The target was an acylphosphatase from Alphaproteobacteria.

Target sequence: MKRVRAIIEGRVQGVWFRGWTVDEASKRGLDGWVRNRRDGSVEAVFAGDDGAVDEMLRACWQGPPAAQVSNVRAESVSEPVSAGFDQAPTA

Starting nanobody (VHH), numbered sequentially along the chain: QVQLQESGGGVVGPGGSLRLACAFSGRTSSIKYVAWFRQTPGEERDFVAAIRMRTGTPSYGDFVEGRFTITRDNAKNTVNLQMNFLKPEDTADYYCAAIVETGGALKIAYWGQGTQVTVSS

Modelled complex:
């Protein structure tokens, strides 16, 4: 069980990234959220099984078909998340 | 093989509505998602909306702001985009795309030819 905050950089907004993330994280049984950031990056928190979180982070390097991911940074976090995986408002 | 044909584009005034359709032909069972993108000359295509074909679950780009609705019609083999409260910045060529899974990754396998939407003042 782990919880990570990821920052995904590149051409990652306007390319279906958040919708794709909700679907992929939900398939893996992960809780958390995904949002756009005003600096052009996508931010997510993934919480769940250690292996499923690791698989989701690897998937973020590929992203949806229109995305061009240049970097994924991840760090452990302790903030609570609700059950389920949803989009959050832009920050 | 899958072929996509868009229809429903046209010219409307600001605040108007259009309903785009993406009709499929061929072997459609491999399609995981259908998406709409739009493009203005000299720019990359921007995501508008996607629908998961198995569940009908939609997702939208931020600029949609609740004005568009993507739906599927299994009986007609179509995916529709209802566009309401149109603004001049919605003027673009609109393309549908079929998305399949290959080697564990999602890929756009097929594009339609596009349908023009013009919102003139």
């Amino acid at each position: 069980m782990k919880r990570v905050r990821a920052i995904i950089e590149g051409r990652v907004q306007g390319v279906w990234f958040r919708g794709w993330t909700v679907d992929e994280a939900s398939k893996r049984g992960l809780d958390g959220w995904v949002r756009n950031r005003r600096d052009g990056s996508v931010e997510a928190v993934f919480a769940g099984d250690d292996g499923a979180v690791d698989e989701m982070l690897r998937a973020c390097w590929q992203g949806p078909p229109a995305a061009q991911v240049s970097n994924v940074r991840a760090e452990s976090v302790s903030e609570p998340v609700s059950a389920g995986f949803d989009q959050a408002p832009t920050a | 093989q899958v072929q996509l044909q868009e229809s429903g584009g046209g010219v409307v005034g600001p605040g108007g509505s259009l309903r785009l359709a993406c009709a499929f032909s061929g072997r459609t069972s491999s399609i995981k998602y259908v998406a709409w993108f739009r493009q203005t000359p000299g720019e990359e295509r921007d995501f508008v909306a996607a629908i998961r074909m198995r569940t009908g679950t939609p997702s939208y780009g931020d600029f949609v702001e609740g004005r568009f609705t993507i739906t599927r019609d299994n009986a007609k083999n179509t995916v529709n985009l209802q566009m309401n409260f149109l603004k001049p910045e919605d003027t673009a060529d609109y393309y549908c795309a079929a998305i399949v899974e290959t080697g564990g990754a999602l890929k756009i396998a097929y594009w339609g030819q596009g349908t023009q939407v013009t919102v003139s003042s």

All structures and outcomes described here were predicted by computation, and none was measured in the laboratory.

The first mutant, A105R/L106V in CDR3, had lower predicted affinity than the starting design. Arg105 packed and hydrogen-bonded with target Gln62, which alanine had only grazed. Leu106 had lain against target Trp16 and Pro65, whereas the shorter valine reached only Pro65, and binder Ile99 also lost Pro65. The new polar contact may not have repaid the lost packing, although neither mutation was tested alone.

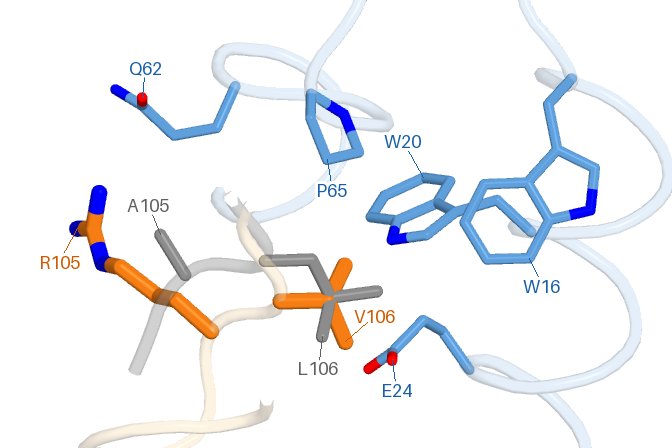
L106V and A105R near target Trp16, Gln62 and Pro65, with old side chains gray, new ones orange and target residues blue. Here and below, any dashes link polar atoms that lie close in one sampled model; the text counts only contacts that most of the models share.

Y33V/R52K also weakened the modelled interaction. In CDR1, Val33 still touched target Trp16 but had no hydroxyl to replace the hydrogen bond from Tyr33 to target Asp23. In CDR2, Lys52 rested against Asp23, whereas Arg52 had sat near the like-charged target Lys27. Losing the tyrosine plausibly outweighed any relief of repulsion.

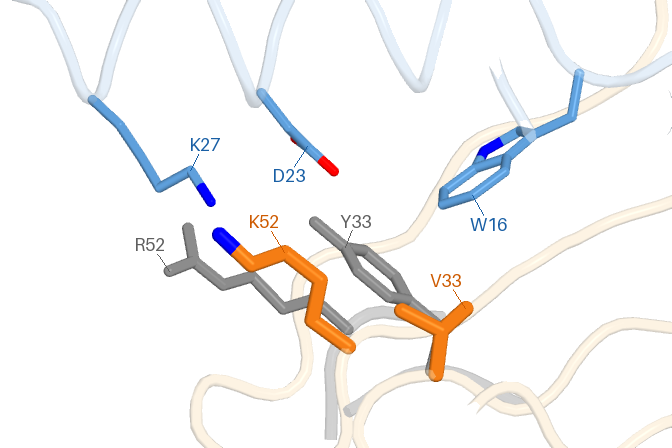
Y33V and R52K beside target Trp16, Asp23 and Lys27.

R52N/K107S raised predicted affinity and became the current lead. Neutral Asn52 removed the positive charge near target Lys27 and hydrogen-bonded to Asp23, while framework Phe47 gained packing against target Gly14. CDR3 residue 107 only brushed target Pro65 before and after. The contacts pointed to position 52, but did not separate the two contributions.

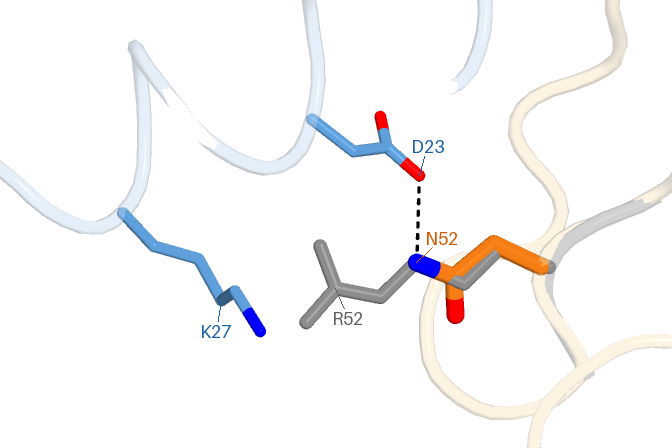
R52N with target Asp23 and Lys27.

R54A/S107P was inferior to the current lead by the score. CDR2 residue 54 had no stable partner in either form. Pro107 made a backbone hydrogen bond to target Gln62, and the binder shifted, bringing its Lys32 near target Glu24 and Lys27. Binder Tyr33 switched its hydrogen bond from Asp23 to Glu24, while Leu106 left target Trp16 and Phe47 lost its packing against Gly14.

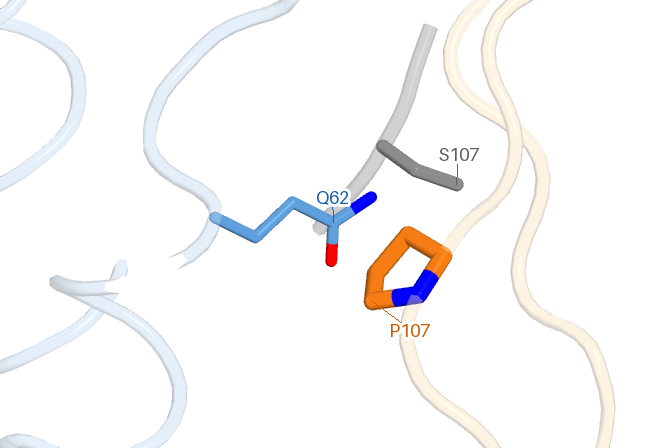
S107P near target Gln62, with the old binder superimposed on the new pose.

S107P alone was likewise expected to reduce affinity. The bond to Gln62 and a similar shift recurred, so neither required R54A. Binder Ile99 and Leu106 both came away from target Trp16. Proline restricts the backbone, and may have held CDR3 in a shape that covered this hydrophobic surface less well.

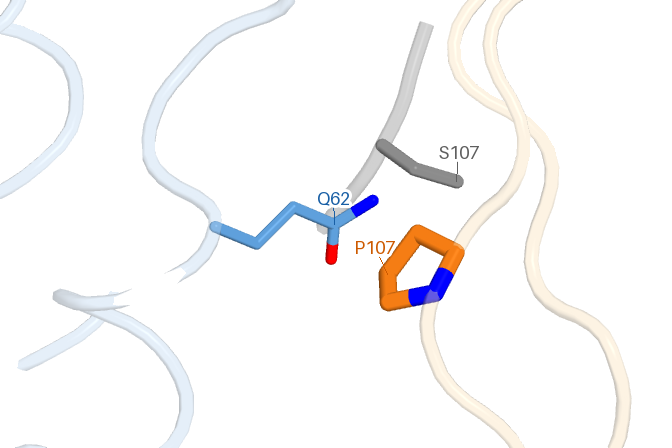
S107P and target Gln62, with the old binder laid onto the new pose.

With Y33K/A50K, predicted affinity was far lower, and the binder could not be placed reliably. Tyr33 and Ala50 of CDR2 had both packed against target Trp16. Burying charged lysines beside that indole ring would probably be costly, even with the acidic Asp23 nearby.

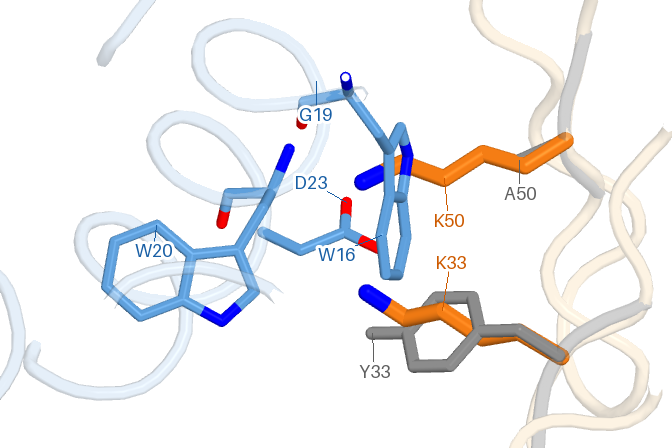
Y33K and A50K laid onto the earlier design's pose, near target Trp16, Trp20 and Asp23.

Y33N/N52Y made the modelled interaction much weaker and left the binding mode uncertain. The exchange replaced both binder side chains that had hydrogen-bonded to target Asp23 and removed the ring that had lain against Trp16. A tyrosine in CDR2 apparently could not stand in for the one in CDR1.

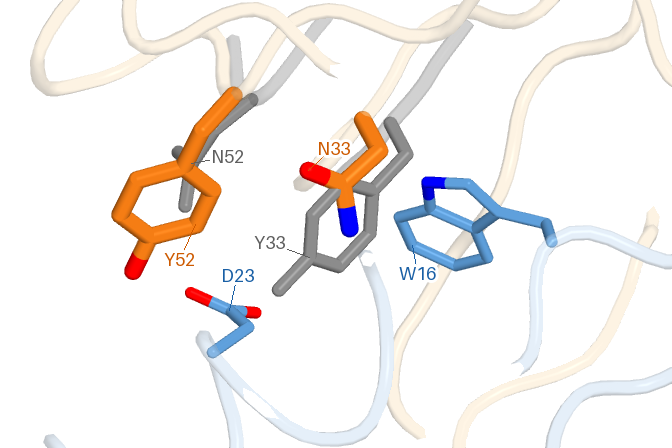
Y33N and N52Y with target Trp16 and Asp23.

Y33F/I99F was far inferior by the score and gave no dependable structure of the complex. Phe33 kept the ring but lacked the hydroxyl that had bonded to target Asp23. In CDR3, Phe99 added bulk where isoleucine had met target Trp16. The missing bond, crowding or both could have been responsible.

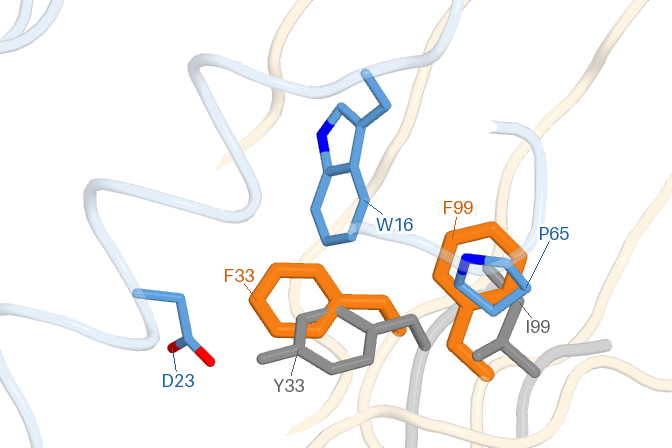
Y33F and I99F near target Trp16, Asp23 and Pro65.

N52S/S107K lowered predicted affinity. The shorter Ser52 lost the hydrogen bond to target Asp23 and found no other partner, while the restored Lys107 remained at the fringe of target Pro65. This suggested that asparagine contributed something in this pose beyond removing a positive charge, although the lysine may also have carried a cost.

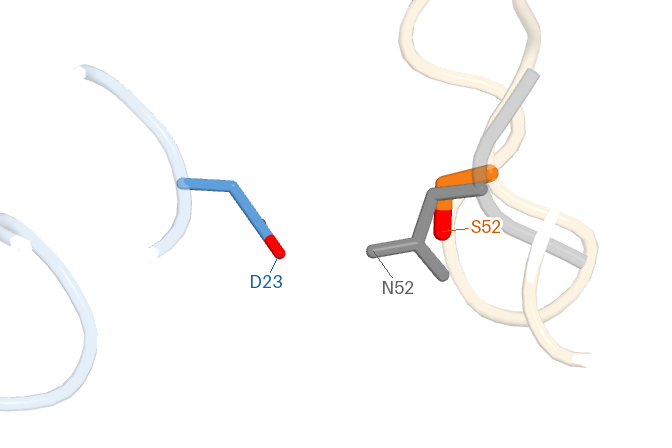
N52S beside target Asp23.

Y33L/S59R was expected to reduce affinity sharply, and no reliable pose emerged. Leucine could not reproduce the bond from Tyr33 to target Asp23. Ser59 in CDR2 had hydrogen-bonded to target Trp16, and a long, charged arginine may not have fitted the space of that small polar residue.

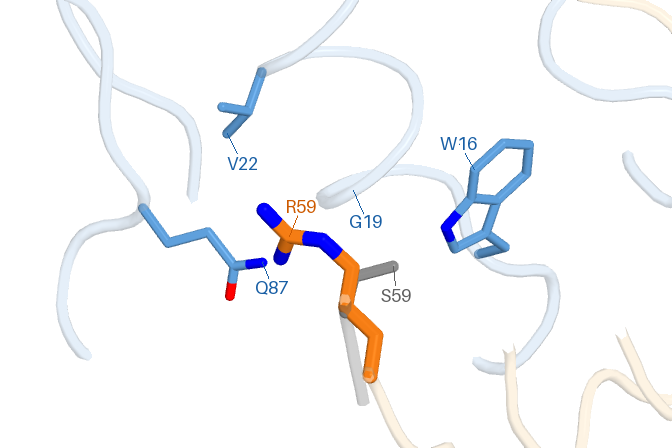
S59R among target Trp16, Gly19, Val22 and Gln87.

The modelled interaction of A50W/L106W was also much weaker, with an unresolved orientation. Ala50 had contacted target Trp16, and Leu106 both Trp16 and Pro65. Tryptophans preserved the hydrophobic character of these positions but probably overfilled the space around the target's own indole.

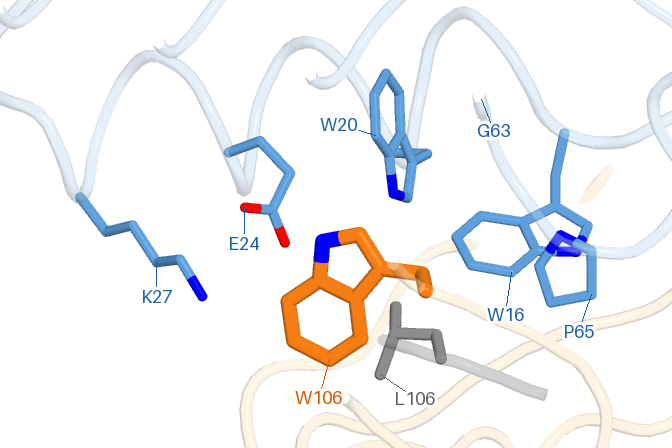
L106W near target Trp16, Trp20, Glu24 and Pro65.

I99L gave lower predicted affinity. Leu99 retained the contact with target Trp16 and added one with Pro65, so the contacts did not explain the decline. The β-branched shape of isoleucine may have suited the base of CDR3 better.

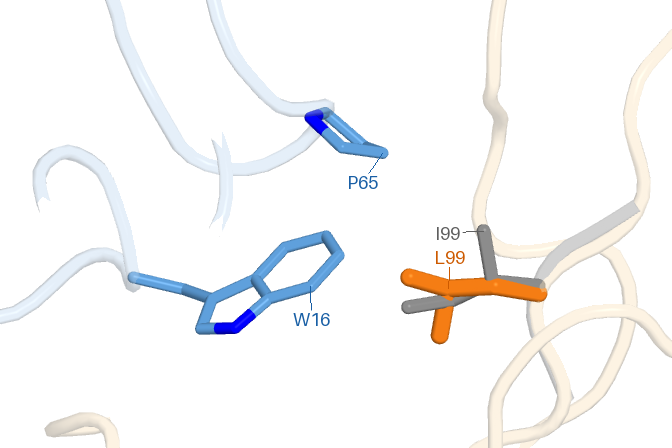
I99L with target Trp16 and Pro65.

L106G left predicted affinity about the same and was not carried forward. Glycine gave up the packing against target Trp16 and Pro65 and only skimmed Gln62. The binder shifted, its Ile108 left Pro65, and its Tyr33 traded the bond to Asp23 for a bond and packing with target Glu24. The leucine thus seemed dispensable when the interface could rearrange.

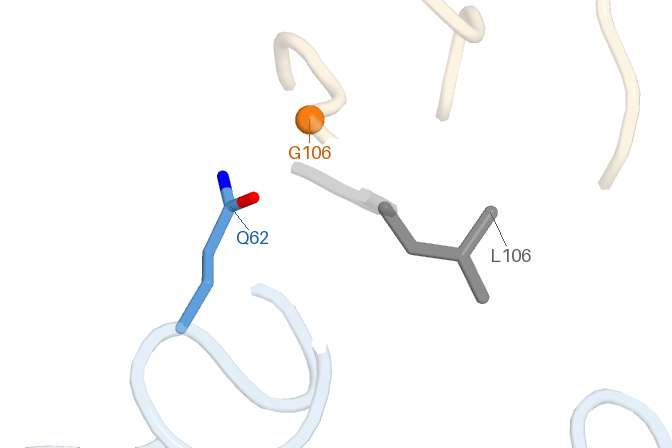
L106G near target Gln62, with the old binder overlaid on the new pose.

N52R/R54S proved far inferior by the score. Arg52 formed a salt bridge with target Asp23 but again placed a positive charge near Lys27, and residue 54 still had no lasting contact. Repulsion was consistent with the earlier gain from R52N/K107S, but an indirect effect of Ser54 could have added to so large a loss.

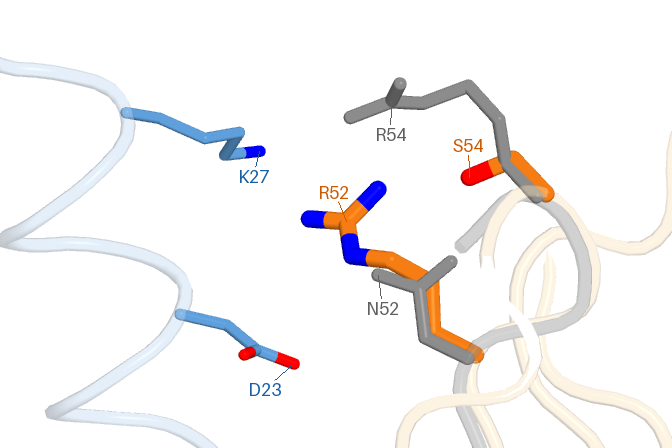
N52R and R54S with target Asp23 and Lys27.

G104V/L106S made the modelled interaction much stronger and became the current lead, retaining R52N/K107S. Gly104 had made no stable contact, whereas Val104 packed against target Glu55 and hydrogen-bonded through its backbone to Arg28, engaging the target's helices. Ser106 gave up Trp16 and Pro65, and the pose shifted, with binder Tyr33 bonding to Glu24 in place of Asp23. Binder Lys32 came to lie near both Glu24 and Lys27. Because L106G had caused a similar rearrangement without benefit, valine was a plausible source of the gain, though it was never tested alone.

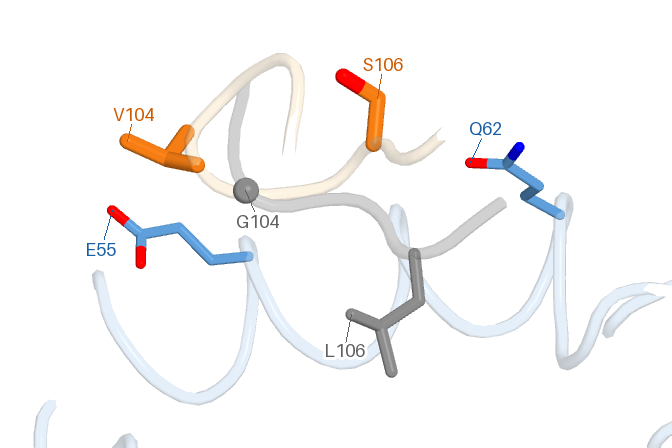
L106S and G104V near target Glu55 and Gln62, with the old binder superimposed on the new pose.

E101M/A105L had far lower predicted affinity than this new lead. Met101 in CDR3 lost the salt bridge from Glu101 to target Lys27. Ala105 had fitted against target Arg58 and Ala59, but the larger leucine lay on Glu55 instead, and binder Val104 lost its hold on Arg28 and Glu55. Both the missing charge pair and the disturbed loop probably mattered.

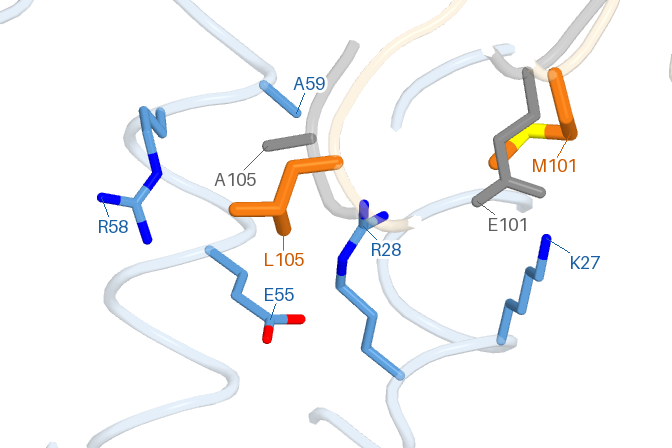
A105L and E101M among target Lys27, Arg28, Glu55, Arg58 and Ala59.

I99S/S106N was expected to reduce affinity greatly. Ser99 scarcely reached target Pro65, against which isoleucine had packed, while residue 106 stayed marginal to Gln62. Framework Asp62 also lost its salt bridge with target Arg18. Gains elsewhere, including a bond from binder Asn52 to Asp23, did not compensate, consistent with a need for hydrophobic bulk at position 99.

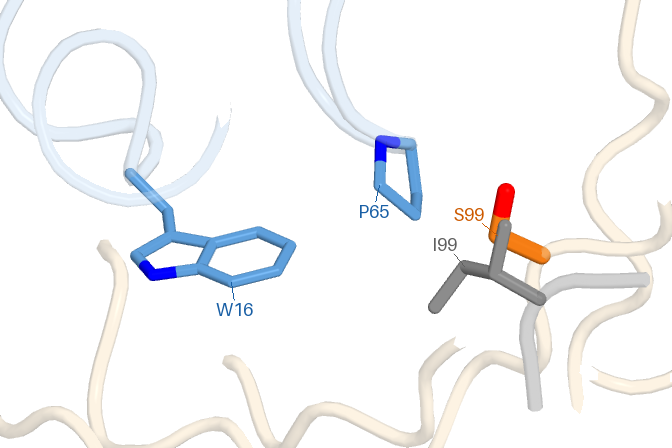
I99S beside target Trp16 and Pro65.

K32A/S107R weakened the modelled interaction. In CDR1, Ala32 lost both the salt bridge to target Glu24 and the like-charge approach to Lys27. Arg107 kept the backbone bond that serine made to target Gln62, added hydrogen bonds to the backbone of Gln62, Gly63 and Pro64, and packed against that stretch. These richer contacts did not account for the outcome.

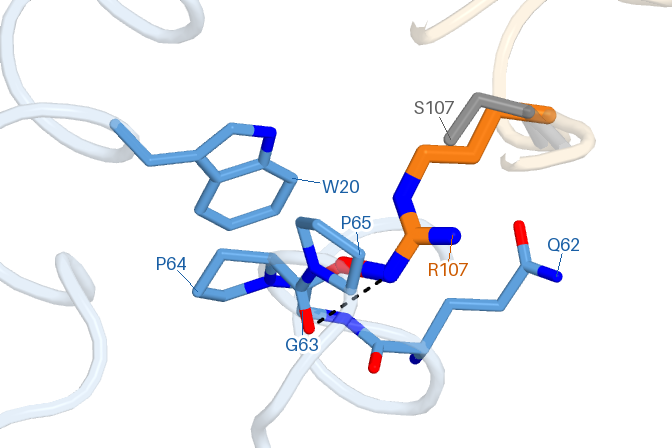
S107R near target Gln62, Gly63, Pro64 and Pro65.

K32A alone raised predicted affinity and became the current lead. Alanine made no steady contact, so relief of repulsion from target Lys27, or of the cost of desolvating a lysine, apparently outweighed the salt bridge with Glu24. The comparison also traced the preceding loss to S107R, whose hydrogen bonds may not have paid for confining a long, charged side chain.

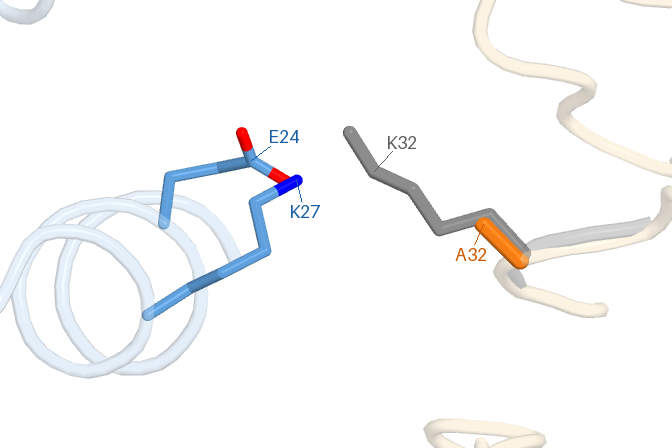
K32A with target Glu24 and Lys27.

The best design overall carried K32A/R52N/G104V/L106S/K107S. It was far superior to the starting nanobody by the score, and its interface was predicted with confidence.

Final sequence: QVQLQESGGGVVGPGGSLRLACAFSGRTSSIAYVAWFRQTPGEERDFVAAINMRTGTPSYGDFVEGRFTITRDNAKNTVNLQMNFLKPEDTADYYCAAIVETGVASSIAYWGQGTQVTVSS

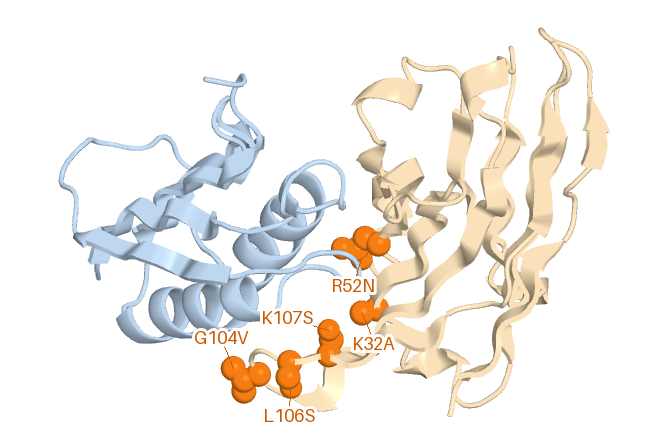
The final complex, with the target pale blue, the binder pale orange and side chains that differ from the start as orange spheres.

The predictions favored a binder that enclosed target Trp16 and Pro65 with closely sized side chains: tyrosine at 33 for packing and a hydrogen bond to an acidic residue, small residues at 50 and 59, and isoleucine at 99. Framework contacts, which were never varied, covered the target's loops. Phe37, Phe47 and Trp111 supplied aromatic packing, Arg45 and Phe47 made backbone hydrogen bonds, and Asp46 paired with target Arg11, while Asp62 paired with Arg18 in the adjoining helix.

Along the helices, the predictions favored an acidic residue at 101 facing target Lys27, valine at 104 against Glu55, alanine at 105 against Arg58 and Ala59, and serines at 106 and 107, although most of these preferences rested on paired mutations. They disfavored positive charge at 32 and 52 near Lys27, bulky or charged replacements around Trp16, and proline or arginine at 107. An extra salt bridge or hydrogen bond did not by itself ensure higher predicted affinity.